The target was coenzyme PQQ synthesis protein D (PqqD) from Streptomyces: MNLELPGHVSVTHTDDGGVLLDESTGEYWEINQSGAAVLRMLLEGASEQEAAQALIADLRPGEISPEGAVADIRELLAQLRAAELVVTS

The starting binder was a nanobody, numbered here sequentially along its chain: QVQLVESGGGLVQAGGSLRLSCAASGFTSNSYTMAWFRRAPGKEREFVAAINWNGGNTYYTDSVKGRFTISRDHAKNTVSLQMNSLRPEDTAVYYCARYGVLGFGPAGEPLDYWGQGTRVTVSA

Modelled complex:
Amino acid sequence: MNLELPGHVSVTHTDDGGVLLDESTGEYWEINQSGAAVLRMLLEGASEQEAAQALIADLRPGEISPEGAVADIRELLAQLRAAELVVTS
Amino acid sequence: QVQLVESGGGLVQAGGSLRLSCAASGFTSNSYTMAWFRRAPGKEREFVAAINWNGGNTYYTDSVKGRFTISRDHAKNTVSLQMNSLRPEDTAVYYCARYGVLGFGPAGEPLDYWGQGTRVTVSA
Repeated sequence: MNLELPGHVSVTHTDDGGVLLDESTGEYWEINQSGAAVLRMLLEGASEQEAAQALIADLRPGEISPEGAVADIRELLAQLRAAELVVTS
Repeated sequence: QVQLVESGGGLVQAGGSLRLSCAASGFTSNSYTMAWFRRAPGKEREFVAAINWNGGNTYYTDSVKGRFTISRDHAKNTVSLQMNSLRPEDTAVYYCARYGVLGFGPAGEPLDYWGQGTRVTVSA
């Protein structure tokens, strides 16, 4: 997928995940380790399905289904778009 | 003000049933997961069951499959855990949690929320 950060958005990685800063508003956001890993994969061009497979591999068995992983990734993207922290081309 | 309040714990004989309830308040409706975790004496907190609030998909740890059922009531803003065929090994404090596996939100707000817990004791 063609996911990008707008030029005014930066990501700082932390031990517990990451921080997204909107430099135009001064607002900042937190993302957990799993969310940061998924975001990085999508920014690098991975599909939602590829990111979902990686997410399932990192979690305990039964913590999420394949269908649930894709749904959670789509919800994360919807939240990021609503906050104007990502764009798709 | 965000709150999760568990209820329905108690003492029950092995083979019996209990129904736990979790009332959520102070949340704006968003896509999220509601879950039950439990902590037995001297052990780490472990996952029990989860339900996606909007999609309704359910997940269970292997030791409770076929015995426990998680459900949601959108009108009452509650999540329930029906626990059947209880065993002494199910004795624990049960916690309701709201979280996203992919947690994201404004800085300064928690990415997950936990209730205070309700005690379940299953006697032999």

The site combined a target strand, Tyr28 to Asn32, with a hydrophobic, largely helical surface bordered by acidic Asp72 and Glu75 and a loop spanning Leu59 to Ser65. The binder's third variable loop, CDR3, paired with the strand and covered the hydrophobic surface, while CDR2 lay beside the target loop. All structures and binding outcomes were computed, not measured.

## Candidate 1: positions 55 and 105

Glutamate went in place of Gly55, which had no lasting target contact, and serine in place of Gly105, whose backbone hydrogen-bonded to that of target Glu30. Following these edits, the binder was predicted to bind far more tightly, and both were kept.

Glu55 hydrogen-bonded to target Ser65 and the backbones of Ser65 and Gly68, while Ser105 simply preserved the existing bond. That pointed to glutamate, although the edits were not separated.

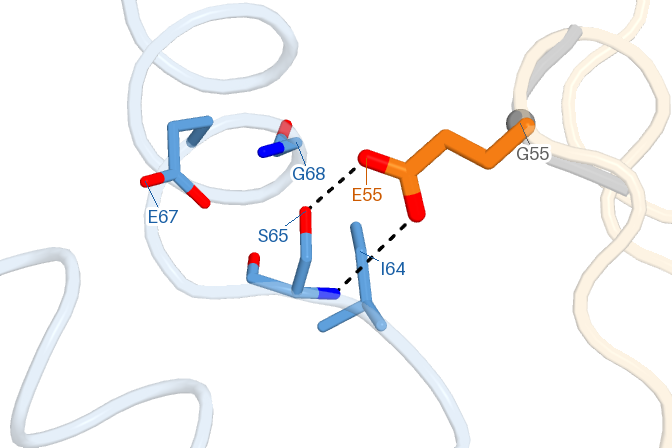
Glutamate in place of Gly55 near target Ser65 and Gly68, with the old binder overlaid on the new pose (old residue gray, new orange, target blue). These views use one predicted model apiece and draw its polar contacts as dashes; some don't hold up in repeat predictions, and the text doesn't count them.

## Candidate 2: positions 57 and 101

This candidate had serine in place of Asn57, which grazed the target loop, and isoleucine in place of Val101, which rested against target Leu55 and Leu59. The pair left predicted binding about the same and was not kept.

Ile101 additionally reached target Ile64, while Ser57 only brushed the loop. The extra hydrophobic contact apparently brought no net benefit.

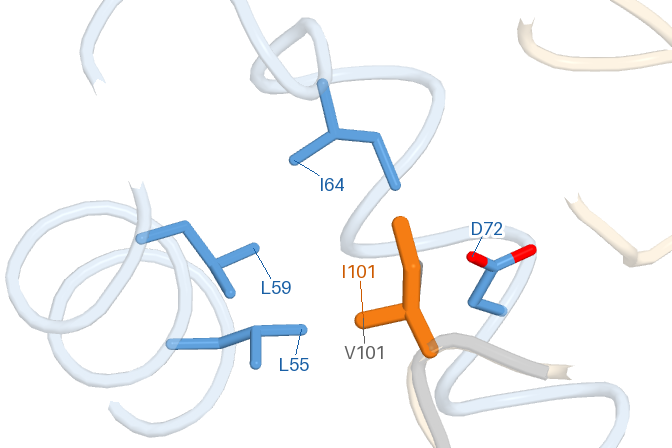
Isoleucine in place of Val101, with target Leu55, Leu59 and Ile64.

## Candidate 3: positions 102 and 105

Histidine went in place of Leu102, which nestled among target residues including Val38, Leu55, Ile73 and Leu76, and lysine in place of Ser105, backbone partner of target Glu30. This binder was expected to bind far less avidly than the best design so far and was dropped.

Its placement was too uncertain for contacts to be read. Polar histidine plausibly suited the hydrophobic pocket poorly, but lysine may have contributed.

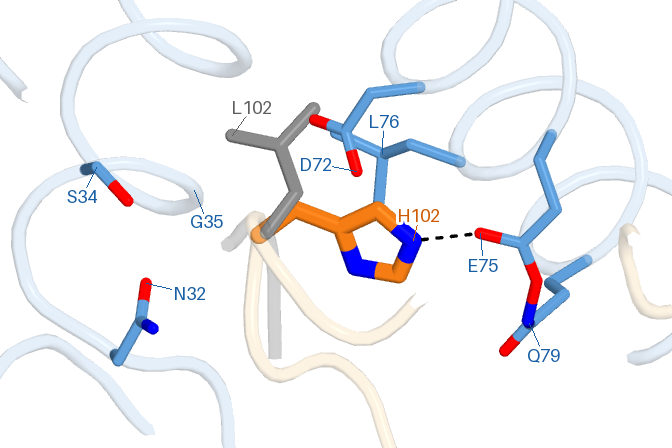
Histidine in place of Leu102, with target Ser34, Gly35, Asp72 and Leu76.

## Candidate 4: position 101

The sole edit was isoleucine in place of Val101, beside target Leu55 and Leu59. When it was applied, modelled binding persisted essentially unchanged, so valine stayed.

The longer side chain again reached target Ile64, suggesting room for an extra carbon but little reward for it.

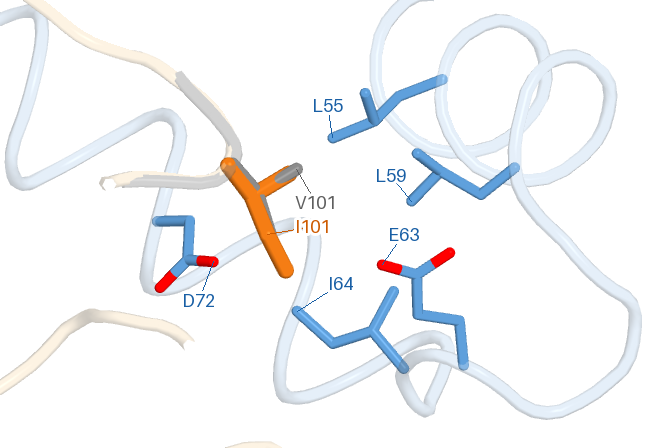
Isoleucine in place of Val101, with target Leu55, Leu59, Glu63 and Ile64.

## Candidate 5: position 103

Arginine went in place of Gly103, whose backbone hydrogen-bonded to target Asn32. With this edit included, the binder was predicted to fall far behind the best design so far, and glycine remained.

Arg103 kept those bonds and leaned against Asn32, but binder Glu55 lost its bond to the target's Ser65 backbone, and binder Tyr59 left target Arg60. The added bulk may have shifted the binder enough to disturb CDR2.

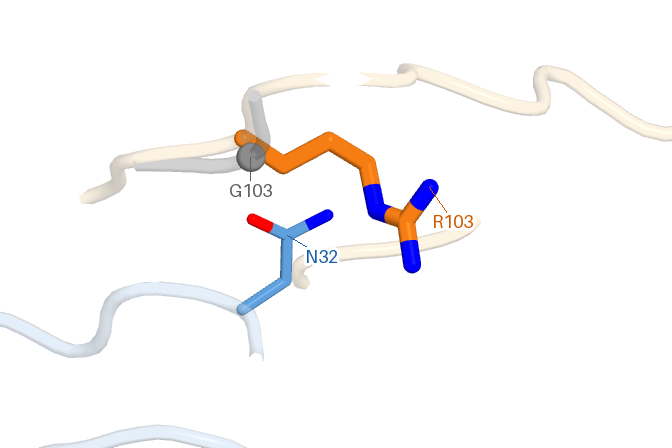
Arginine in place of Gly103, with target Asn32.

## Candidate 6: position 57

Next came isoleucine in place of Asn57, which lightly touched target Gly62 through Ser65. Following this edit, computed binding was far weaker, and it was discarded.

Ile57 grazed only Ser65, and binder Glu55 lost its bond to that residue's backbone. A branched, nonpolar neighbour may have upset this polar arrangement, though the contacts hardly explained so large a loss.

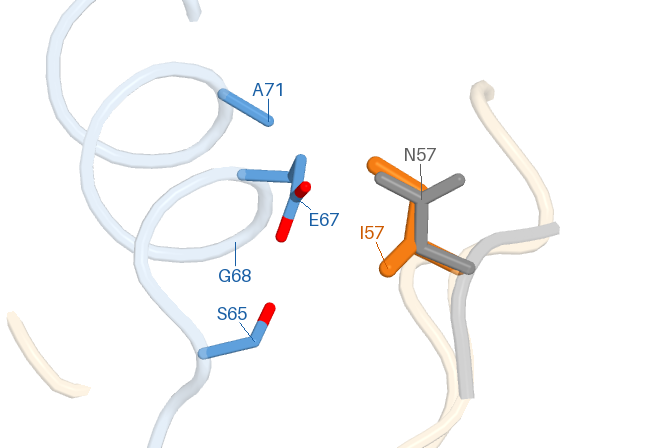
Isoleucine in place of Asn57 near target Ser65 and Gly68, with the old binder overlaid on the new pose.

## Candidate 7: positions 57 and 111

Arginine went in place of Asn57, at the target loop's edge, and serine in place of Leu111, which covered target Glu30, Ile31 and Asn32. The pair greatly impaired predicted binding and was set aside.

Neither new residue held a contact. Binder Gly103 lost its bonds to target Asn32, although binder Leu102 gained one, and binder Glu55 lost the target's Ser65 backbone. Leucine may have braced the strand pairing, but either edit could have been responsible.

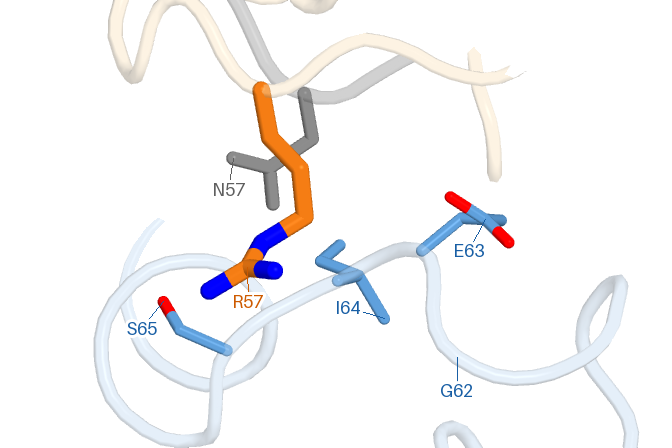
Arginine in place of Asn57, with target Gly62 through Ser65.

## Candidate 8: positions 105 and 107

Glycine went in place of Ser105 and proline in place of Ala107, residues that paired with the backbones of target Glu30 and Tyr28, respectively. This binder was expected to bind less avidly, and neither edit was kept.

Gly105 retained its bond. Pro107 still touched Tyr28 but lost the hydrogen bond, a likely cause of the decline, since proline has no amide hydrogen to donate.

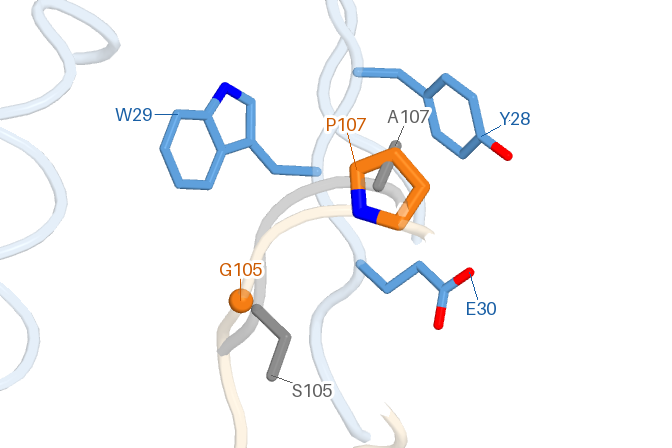
Proline in place of Ala107 and glycine in place of Ser105, along target Tyr28 to Glu30.

## Candidate 9: positions 100 and 101

Lysine went in place of Gly100, whose backbone bonded to target Asn32, and isoleucine in place of Val101, against target Leu55 and Leu59. When both were applied, predicted binding strengthened, giving a new best design so far.

Lys100 added a salt bridge to target Glu75, which also gained hydrogen bonds from binder Ser29 and Ser31. Ile101 reached target Ile64. Because isoleucine alone had been neutral, lysine probably supplied the gain.

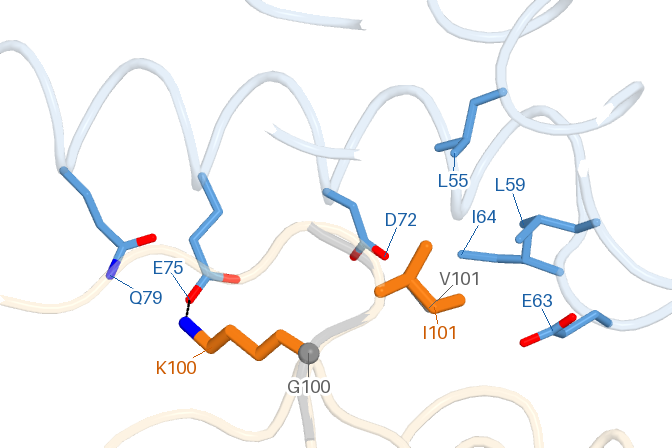
Lysine in place of Gly100 and isoleucine in place of Val101, with target Ile64 and Glu75.

## Candidate 10: position 54

Arginine went in place of Asn54, which had no consistent target partner. With it included, the binder was predicted to outbind the best design so far, and the edit was carried forward.

Arg54 formed a salt bridge with target Asp72 and a hydrogen bond to the target's Gly68 backbone. Its length and positive charge apparently let it engage an acidic rim beyond asparagine's reach.

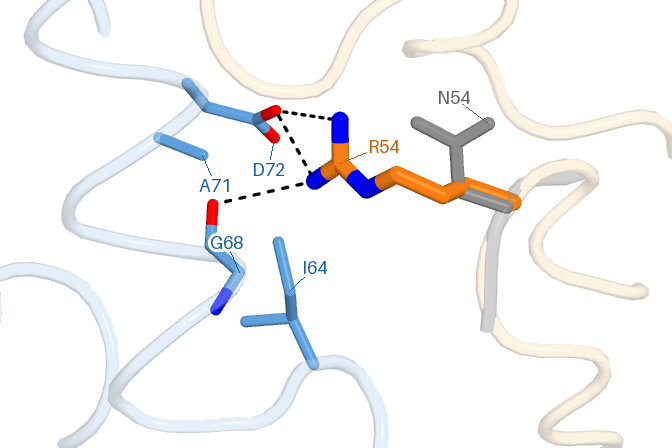
Arginine in place of Asn54, with target Gly68 and Asp72.

## Candidate 11: position 59

The edit was arginine in place of Tyr59, which lay against target Arg60 and Glu63 and hydrogen-bonded to the latter. Afterwards, the binder was expected to bind about as tightly, so tyrosine stayed.

Arg59 made a salt bridge with Glu63 but brought positive charge close to Arg60. Attraction and repulsion may have cancelled.

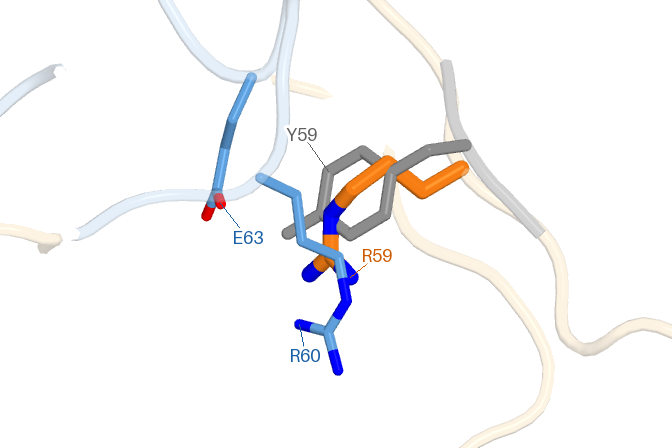
Arginine in place of Tyr59, with target Arg60 and Glu63.

## Candidate 12: positions 55 and 59

Asparagine went in place of Glu55, which hydrogen-bonded to target Ser65, and arginine in place of Tyr59, beside target Arg60 and Glu63. The combination impaired modelled binding and was dropped.

Arg59 behaved as before, while Asn55 merely brushed Ser65. Since arginine alone had been neutral, losing glutamate's hydrogen bonds was the likelier cause.

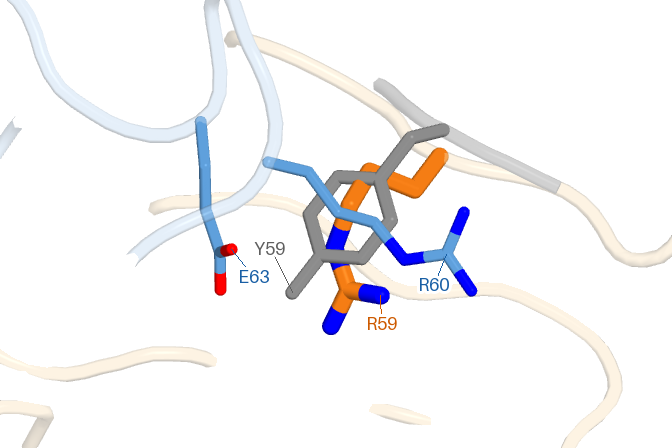
Arginine in place of Tyr59 in this paired edit, with target Arg60 and Glu63.

## Candidate 13: position 55

Threonine went in place of Glu55, hydrogen-bond partner of target Ser65. This binder was expected to bind less avidly than the best design so far, so glutamate remained.

Thr55 made no stable contact, and binder Asn57 lost a bond to the target's Gly62 backbone. Polarity alone seemed insufficient without glutamate's reach and carboxylate.

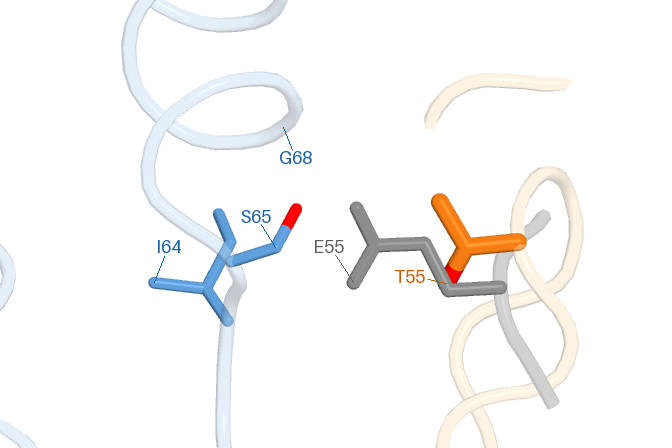
Threonine in place of Glu55, with target Ile64, Ser65 and Gly68.

## Candidate 14: positions 101 and 105

Glutamate went in place of Ile101, which touched target Leu55, Leu59 and Ile64, and arginine in place of Ser105, backbone partner of target Glu30. When these were applied, predicted binding weakened greatly, and both were discarded.

Of those hydrophobic partners Glu101 kept only Leu59, and it approached negatively charged target Glu63. Arg105 gained a salt bridge to Glu30, which binder Leu111 stopped touching. Putting an acid in the hydrophobic patch probably hurt, though that edit was not isolated.

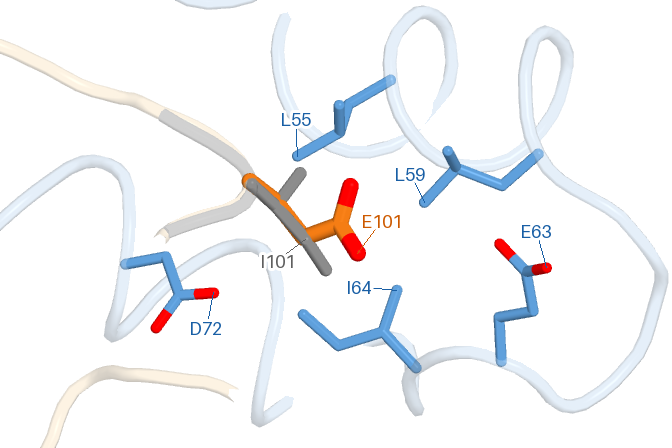
Glutamate in place of Ile101, with target Leu55, Leu59, Glu63 and Ile64.

## Candidate 15: positions 100 and 101

Serine went in place of Lys100, salt-bridged to target Glu75, and valine in place of Ile101, which reached target Ile64. With both included, the binder was predicted to underperform the best design so far, and neither was kept.

Both contacts disappeared, as did binder Ser31's hydrogen bond to Glu75. Valine and isoleucine had performed alike, so losing lysine probably mattered more.

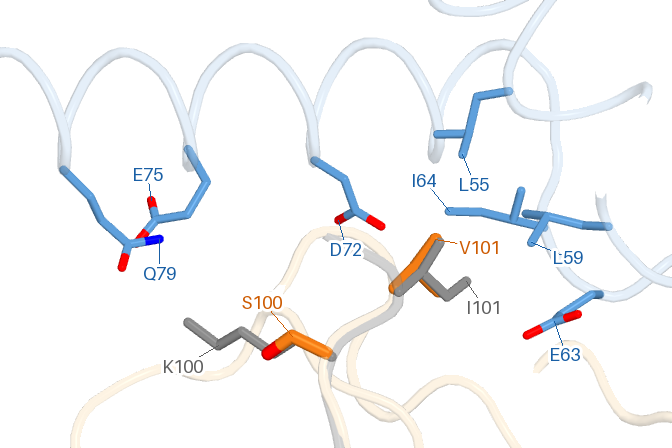
Serine in place of Lys100 and valine in place of Ile101, with target Ile64 and Glu75.

## Candidate 16: positions 59 and 104

Methionine went in place of Tyr59, beside target Arg60 and Glu63, and aspartate in place of Phe104, seated among target Trp29, Ile31, Leu76, Gln79, Leu80 and Leu85. Following these edits, the binder was predicted to bind far less tightly and was dropped.

No reliable binding arrangement emerged. Exchanging an aromatic ring for a small acid in a hydrophobic pocket was probably costly, but methionine's share remained unknown.

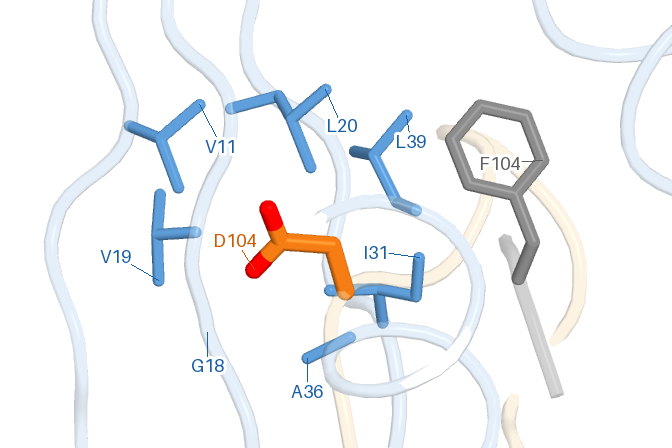
Aspartate in place of Phe104, overlaid on the earlier design's pose, with target Leu20, Ile31 and Ala36.

## The final design

Candidate 10 was the best overall, with far stronger predicted binding than the start: QVQLVESGGGLVQAGGSLRLSCAASGFTSNSYTMAWFRRAPGKEREFVAAINWREGNTYYTDSVKGRFTISRDHAKNTVSLQMNSLRPEDTAVYYCARYKILGFSPAGEPLDYWGQGTRVTVSA

It carried glutamate in place of Gly55, serine in place of Gly105, lysine in place of Gly100, isoleucine in place of Val101 and arginine in place of Asn54.

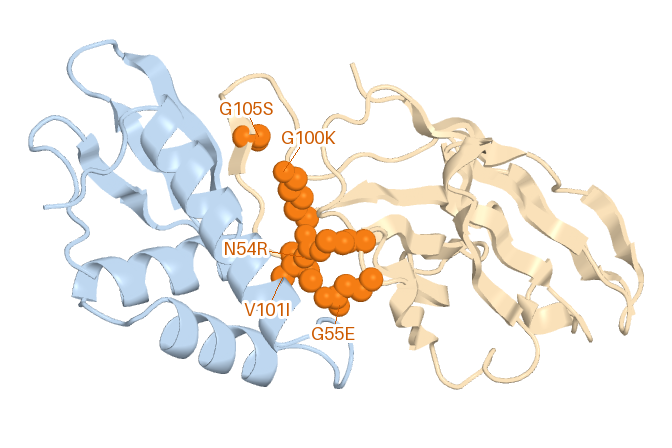
The final complex, with the target pale blue, the binder pale orange and side chains differing from the start as orange spheres.

The predictions favored a hydrophobic CDR3 core, with Leu102, Phe104 and either valine or isoleucine at 101. Binder positions 103, 105 and 107 paired with the target strand, with glycine preferred at 103 and Leu111 alongside. Around this core, they favored long, charged binder side chains: Lys100 for target Glu75, Arg54 for target Asp72 and Glu55 for target Ser65. Binder position 57 suited a small polar residue, while 59 accepted tyrosine or arginine.

They disfavored bulk at binder position 103, isoleucine at 57 and shorter, neutral side chains at 55. Paired edits also argued, less certainly, against polar or charged residues in the core, arginine at 57, proline at 107 and serine at 111.